Charge and packing at the surface of a phage integrase domain

A surface rich in arginine and lysine poses a problem of selection. These side chains can form salt bridges or offer their hydrocarbon stems for packing, and any polar contact must repay the cost of displacing water. The target here, a phage integrase SAM-like domain-containing protein from Bacteroidota, presents such a surface, interspersed with neutral groups and an acidic side chain. The binder is a 64-residue miniprotein. All structures are predicted, and every verdict on binding is computed from them rather than measured.

Target sequence: MNSGYSLQRKIKANLVDYYYEFIRLNRKVGNRHLETSLDAFKNFIKNDCISLSDITENLCEGFRDYLLKKFNGETPANNFMRFKRVLQAIKKDGYFRNNSAEDVVAKAKKTNT

Starting binder sequence: SPPPEYDGYTKEELIDFYEEITADAFADGKIKTGRKLLRITNQMKQTEDKEEFRSLMRKIYKLV

Predicted complex (target, then binder):
Amino acid sequence: MNSGYSLQRKIKANLVDYYYEFIRLNRKVGNRHLETSLDAFKNFIKNDCISLSDITENLCEGFRDYLLKKFNGETPANNFMRFKRVLQAIKKDGYFRNNSAEDVVAKAKKTNT
Amino acid sequence: SPPPEYDGYTKEELIDFYEEITADAFADGKIKTGRKLLRITNQMKQTEDKEEFRSLMRKIYKLV
């Protein structure tokens, strides 16, 4: 099932479309935050699409830093981890040679007590 | 009605997510990473201390 699915979809050359499909395939109560991470990413790039070839390590670091500016506490790290998870799935499907976010460490802000 | 315990996340939402990440690690053949993540998520289920829970979260961030 999934192997034939992954190699035939040209739309997966667009990260945002893959992200939407990943959300649909992984829809459950604990995964509602996948939608939040996609919304944050779309706001970061200010676009509804981006080519997989444009997903560089510098872009991934920029997204991490964007999340740190936009959110507080653990939200930046958790959203970035969801983003990394999607990129790893793209790599496993054969659309990425490497996951550009693999070496980009997720970060969080410490909440005030 | 559940309060935002961890900046908009509940403890259960976070554990559910980290268990999925753990399963991904095993499915990806990263057995050592998966075992570390499984140990951390089990500790998260047992801890009632907020500071310890946050420390465990930071350990997950560095593994994935």
């Amino acid at each position: 099932m999934n192997s034939g699915y992954s190699l035939q979809r040209k739309i997966k050359a667009n990260l945002v479309d893959y992200y939407y499909e990943f959300i649909r395939l992984n829809r459950k109560v604990g995964n509602r935050h996948l939608e939040t991470s996609l919304d944050a990413f779309k706001n970061f790039i200010k676009n509804d699409c981006i080519s997989l070839s444009d997903i560089t390590e510098n872009l991934c670091e920029g997204f991490r830093d964007y999340l740190l500016k936009k959110f507080n506490g653990e939200t930046p790290a958790n959203n970035f981890m969801r983003f990394k998870r999607v990129l790893q799935a793209i790599k496993k499907d054969g659309y990425f040679r490497n996951n550009s976010a693999e070496d980009v460490v997720a970060k969080a802000k410490k909440t005030n007590t | 009605s559940p309060p935002p315990e961890y900046d908009g996340y509940t403890k259960e939402e976070l554990i559910d997510f980290y268990e999925e990440i753990t399963a991904d690690a095993f499915a990806d053949g990263k057995i050592k990473t998966g075992r570390k993540l499984l140990r951390i998520t089990n500790q998260m289920k047992q801890t009632e201390d907020k500071e310890e829970f946050r420390s465990l979260m930071r350990k997950i961030y560095k593994l994935v």

The binder's first helix lies along target R32, H33, M81, R82 and R85 and reaches K92. Its third helix faces target E74 and A77, while its N-terminal loop touches target H33 and the stretch from G73 to N79. Each candidate makes one substitution in the current lead, initially the starting binder, and is compared with that lead.

The first candidate changes D to E at position 16, in the first helix. This variant probably binds about as strongly, according to the prediction, and is not kept. The aspartate has no consistent partner, and the longer glutamate only grazes target G30, so the extra reach finds little to use.

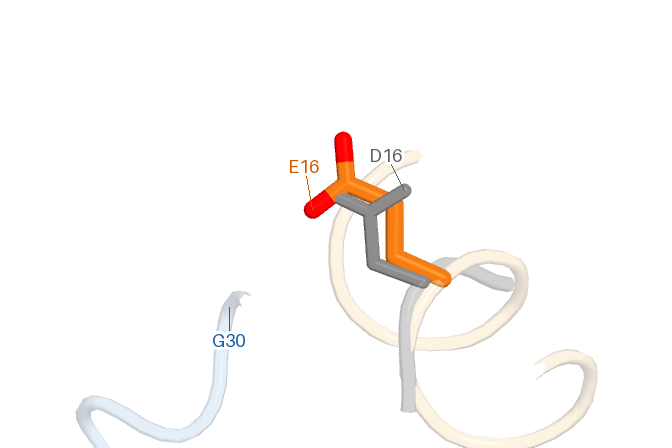
D to E at position 16 near target G30, with the old side chain in gray, the new one in orange and target residues in blue. Only one of the repeated predictions is pictured each time, with dashes for its possible hydrogen bonds; the text goes by what most predictions agree on, which may be fewer bonds.

If D to N at position 7 is engineered into the N-terminal loop, the target is expected to find an essentially unchanged partner. The aspartate rests on target G73 and hydrogen-bonds to the backbone of target E74 and, through its own backbone, to T75. Asparagine only brushes this stretch, and two polar contacts elsewhere lapse. The contacts do not explain the tolerance, though the two side chains are alike in size and polarity. The lead retains D7.

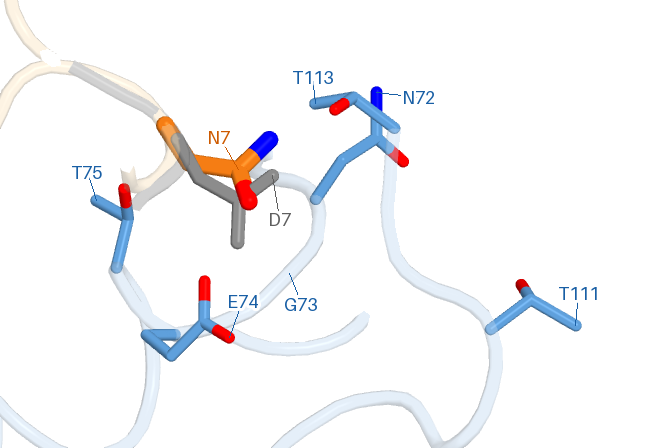
D to N at position 7, beside target N72, G73, E74 and T75.

For Y to R at position 61, in the third helix, the computed affinity improves on the current lead. Tyrosine hydrogen-bonds to target E74 and lies against A77, M81 and A108. Arginine forms a salt bridge with E74 while packing against target A77 and A106. Pairing the carboxylate with a full positive charge seems to outweigh the loss of the ring and of two contacts elsewhere. This candidate becomes the lead.

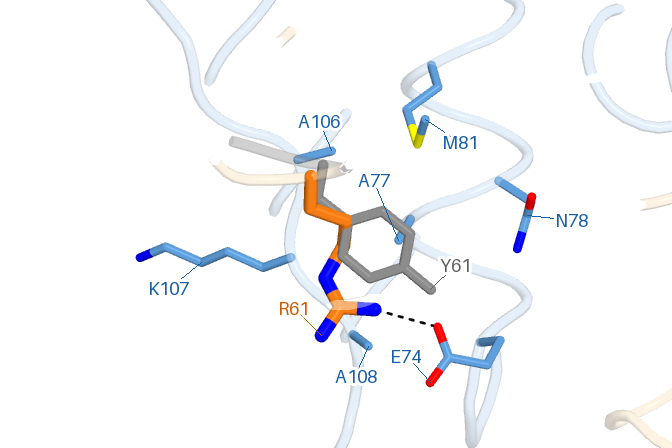
Y to R at position 61, among target E74, A77, M81, A106 and A108.

With Y to E at position 9, the binder's hold on the target is predicted to tighten. In the lead, this loop tyrosine lies against target H33, T75 and N78. Glutamate keeps the H33 contact, hydrogen-bonds to N78 and forms a salt bridge with target R82. Binder F17 and Y18 also settle against N78, although a few other contacts fade. The likely benefit is a charge partner for R82, which tyrosine cannot supply. E9 is carried forward alongside R61.

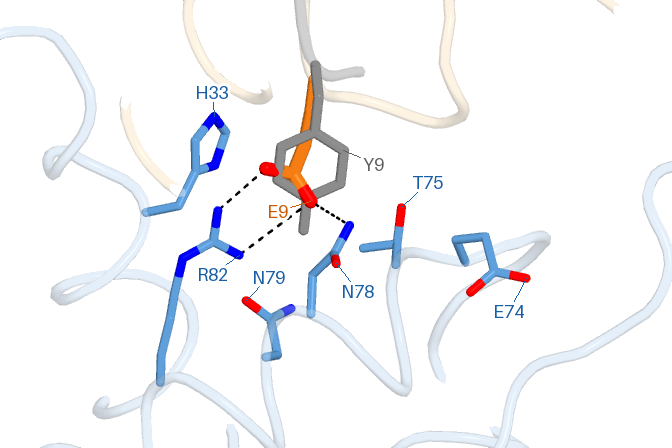
Y to E at position 9, with target H33, T75, N78 and R82.

In silico, M to S at position 57 should lower affinity for the target. This third-helix methionine packs against target E74, which the short serine scarcely reaches. Binder F17 and Y18 also lose their packing on target N78, and new loop contacts apparently fail to compensate. Even a charged target residue may benefit from a nonpolar neighbor, and M57 stays.

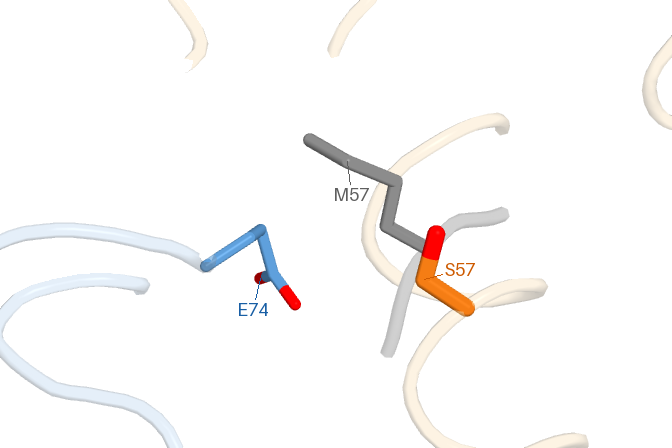
M to S at position 57, next to target E74.

The variant with E to Q at position 13 is predicted to bind about as strongly as the lead. In the first helix, glutamate lies against target R32 and H33, with a salt bridge to the former and a hydrogen bond to the latter. Glutamine preserves only the hydrogen bond. Either the bridge contributes little, or gains elsewhere offset it, such as a pairing of binder D16 with target K28. The lead is unchanged.

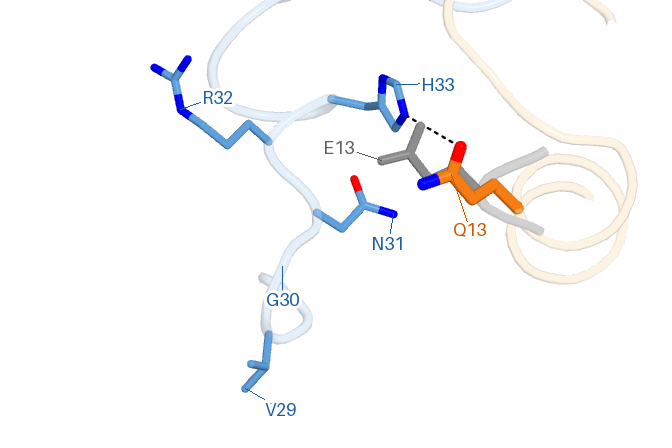
E to Q at position 13, near target R32 and H33.

If E to K at position 9 is introduced, the target is expected to find a far looser partner. The glutamate engages target H33, N78 and R82, whereas the lysine variant yields no reliable bound arrangement, so its contacts cannot be described. Repulsion from R82 is a reasonable inference, consistent with the earlier gain from an acid here. The substitution is discarded.

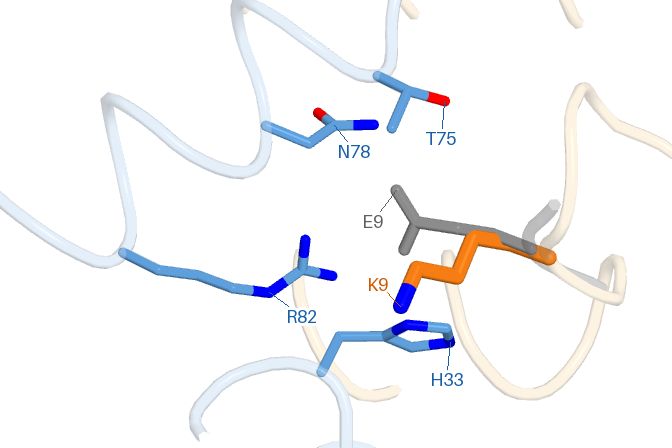
E to K at position 9, with the variant laid onto the earlier design's pose beside target H33, N78 and R82.

For E to S at position 9, the computed affinity declines from that of the lead. Serine hydrogen-bonds to target H33 but gives up the links to N78 and R82. Glutamate has now fared better than an aromatic, a basic and a small polar residue, which suggests that this position needs both reach and negative charge. E9 remains.

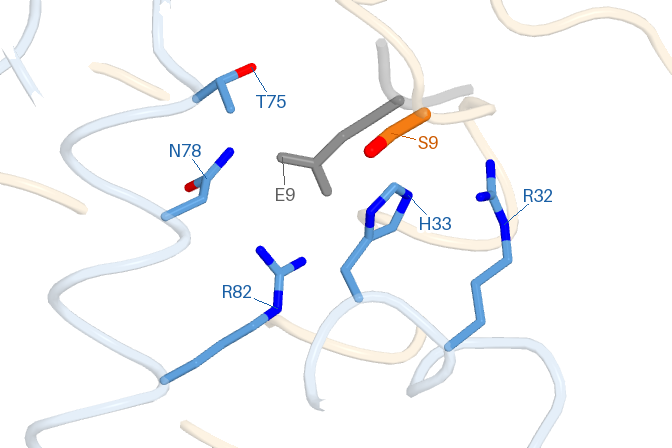
E to S at position 9, with target H33, N78 and R82.

With D to N at position 28, in the first helix, the binder's predicted hold stays much the same. The aspartate's salt bridge with target K92 gives way to glancing contact with Q88 and K92. The bridge lies at the edge of the site, where water may solvate the two charges nearly as well as they satisfy each other. The lead keeps D28.

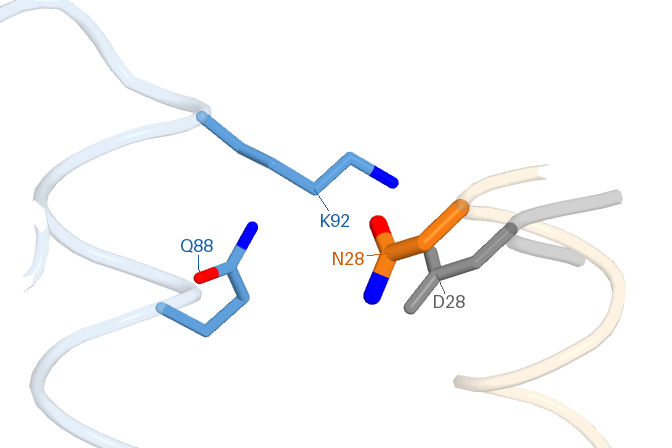
D to N at position 28, facing target Q88 and K92.

In silico, E to L at position 20 should raise affinity for the target. This first-helix glutamate forms salt bridges with target K28 and R85 and a hydrogen bond with N31. Leucine surrenders all of them and packs against R85, while the backbone of binder G8 gains a hydrogen bond to target R32. Covering the arginine's stem may be worth more than polar contacts that are costly to desolvate, and leucine also suits a helix. L20 joins the lead.

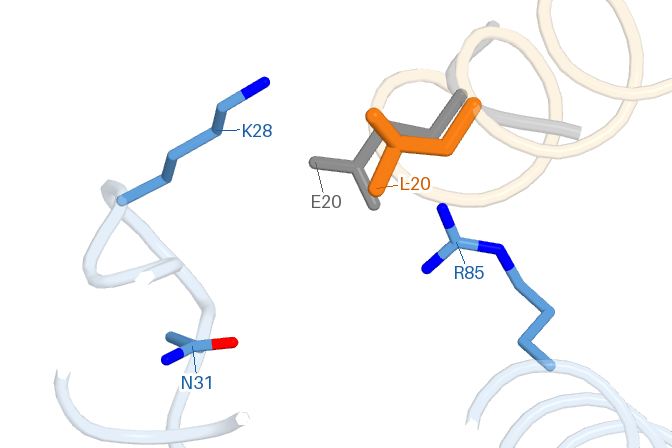
E to L at position 20, with target K28, N31 and R85.

The variant with D to Y at position 28 probably binds less strongly, by the computed comparison, and is set aside. The ring packs against target Q88 and K92 in place of the salt bridge, and binder R54 loses its packing on target T111. Since asparagine was tolerated, the missing charge is an unlikely explanation on its own. The ring's bulk may fit this edge poorly.

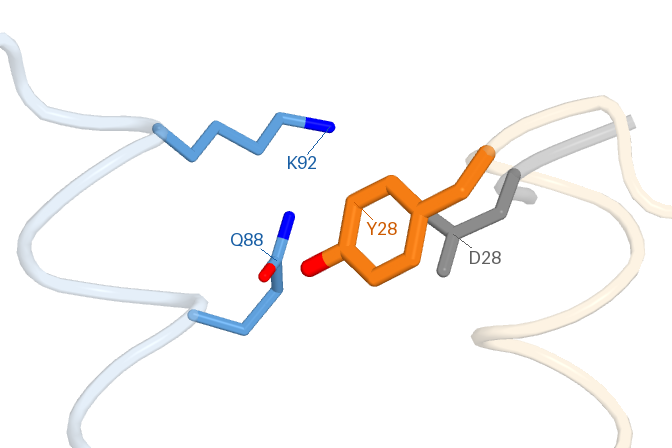
D to Y at position 28, against target Q88 and K92.

If D to E at position 28 is built in instead, the target is expected to find a much unchanged partner. Glutamate holds no lasting contact, so the bridge to target K92 again disappears without evident cost. This supports the view that the pairing is dispensable. D28 stays in the lead.

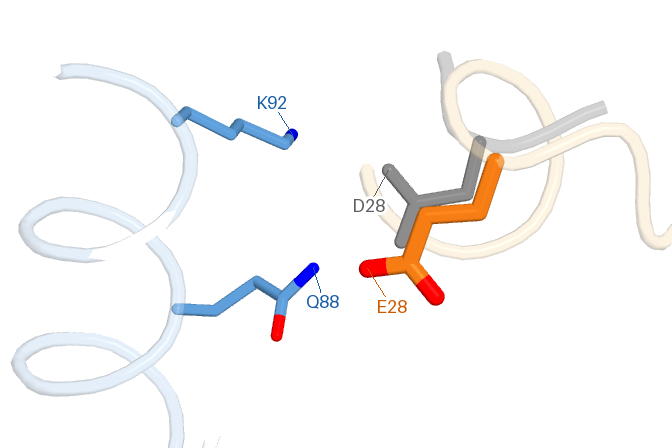
D to E at position 28, near target Q88 and K92.

For D to E at position 16, now made in the lead carrying E9, L20 and R61, the computed affinity declines. Aspartate just grazes target V29, while glutamate packs against it. That small change does not explain the decline. The same substitution was neutral in the starting binder, so its effect may depend on the surrounding sequence. It is not adopted.

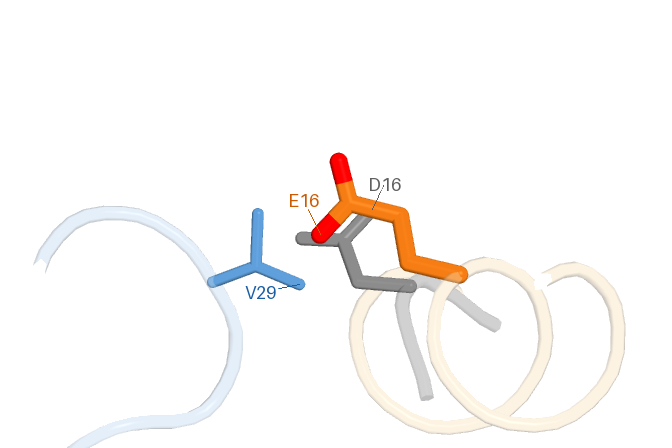
D to E at position 16, beside target V29.

With D to L at position 7, the binder's hold is predicted to loosen greatly. The aspartate rests against target N72, and its backbone hydrogen-bonds to T75. Leucine hardly touches T75, and the binder shifts, losing contacts with target H33, N78 and T111. Given the tolerance of asparagine, a small polar side chain seems to matter more than charge, perhaps by shaping the loop. D7 is retained.

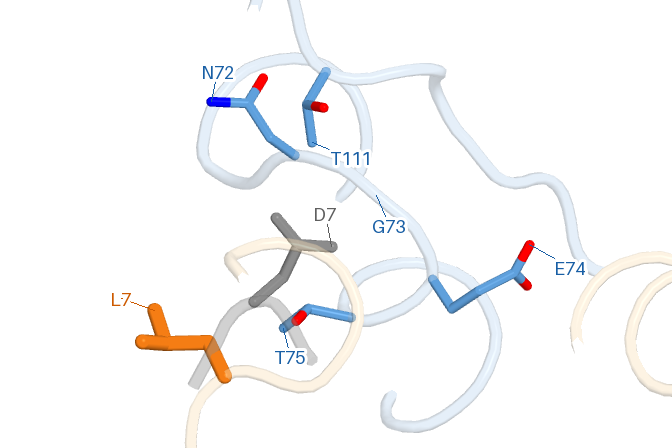
D to L at position 7, alongside target N72, G73, E74 and T75.

In silico, R to A at position 61 should lower affinity for the target. Arginine pairs with target E74 and lies along A77, A106, K107 and A108, whereas alanine touches only K107. Binder D7 also ends up near the like charge of E74. With arginine outperforming both tyrosine and alanine, length combined with positive charge appears to suit this position. R61 stays.

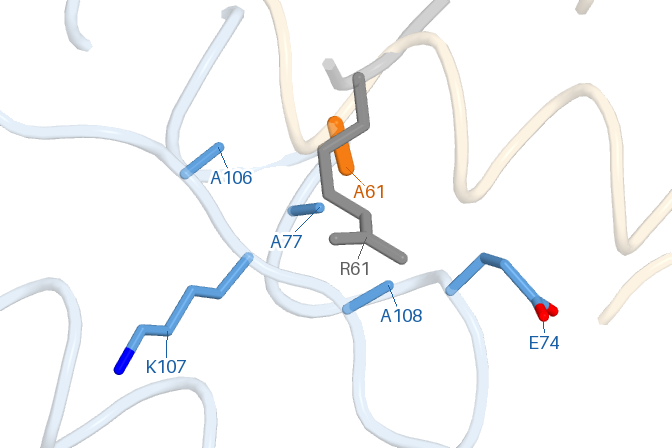
R to A at position 61, with target E74, A77, A106, K107 and A108.

The variant with L to E at position 14 is predicted to bind far less strongly and is dropped. This first-helix leucine makes only marginal contact with target N78. Glutamate gains a salt bridge with target R82, but the binder moves and its E13 loses hold of target H33. The leucine may support the binder's own core, or the new acid may compete with binder E9 for R82.

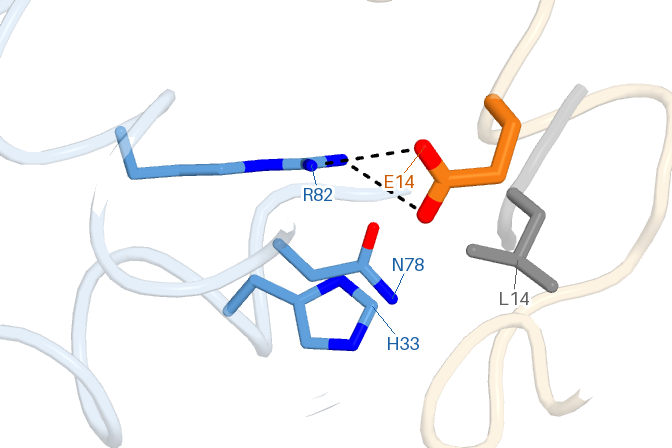
L to E at position 14, near target H33, N78 and R82.

If R to M at position 54 is engineered into the third helix, the target is expected to find a far looser partner. Arginine packs against target T111 and hydrogen-bonds to it. Methionine lies against target E74 instead, and although binder R58 gains a salt bridge there, binder F17 and R61 lose packing on target N78 and A108, respectively. The arginine's long polar reach plausibly steadies this helix, and it is kept.

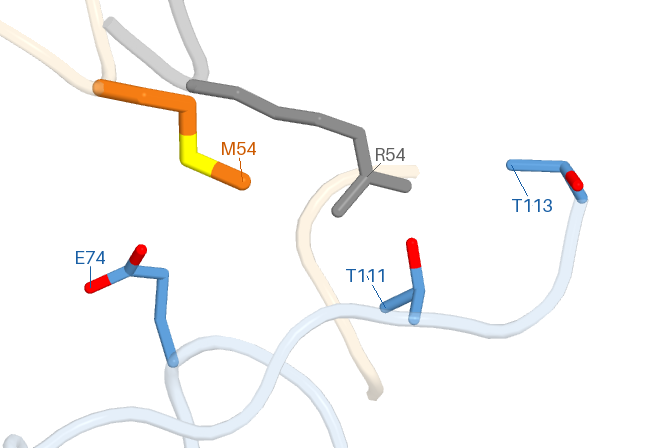
R to M at position 54, with target E74 and T111.

The best design overall combines Y to R at position 61, Y to E at position 9 and E to L at position 20. Its modelled interface is confident, and its predicted binding is far stronger than that of the starting binder.

Final binder sequence: SPPPEYDGETKEELIDFYELITADAFADGKIKTGRKLLRITNQMKQTEDKEEFRSLMRKIRKLV

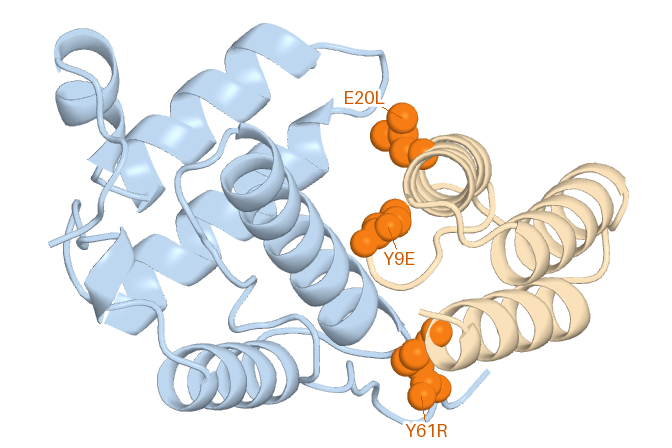
The final complex, with the target in pale blue, the binder in pale orange and the side chains that differ from the start as orange spheres.

For this target, the predictions favor charges placed against particular partners. Binder position 9 wants an acid that reaches target R82, and position 61 a long basic side chain that pairs with target E74 and packs beside A77. They also favor arginine at binder position 54 toward target T111, a small polar residue at 7, and nonpolar packing from leucine at 20 on target R85 and methionine at 57 on target E74. Binder F17, Y18, I21, D24 and V64 cover the target helix from N78 to R85, though none is tested by substitution.

The predictions disfavor lysine or serine at binder position 9, leucine at 7, methionine at 54, short side chains at 57 or 61, a bulky ring at 28, and glutamate at 14 or, in the later lead, at 16. Salt bridges from binder positions 13 and 28 appear optional. Even on this basic surface, an added acid is favored only where it fits the pose that the rest of the interface supports.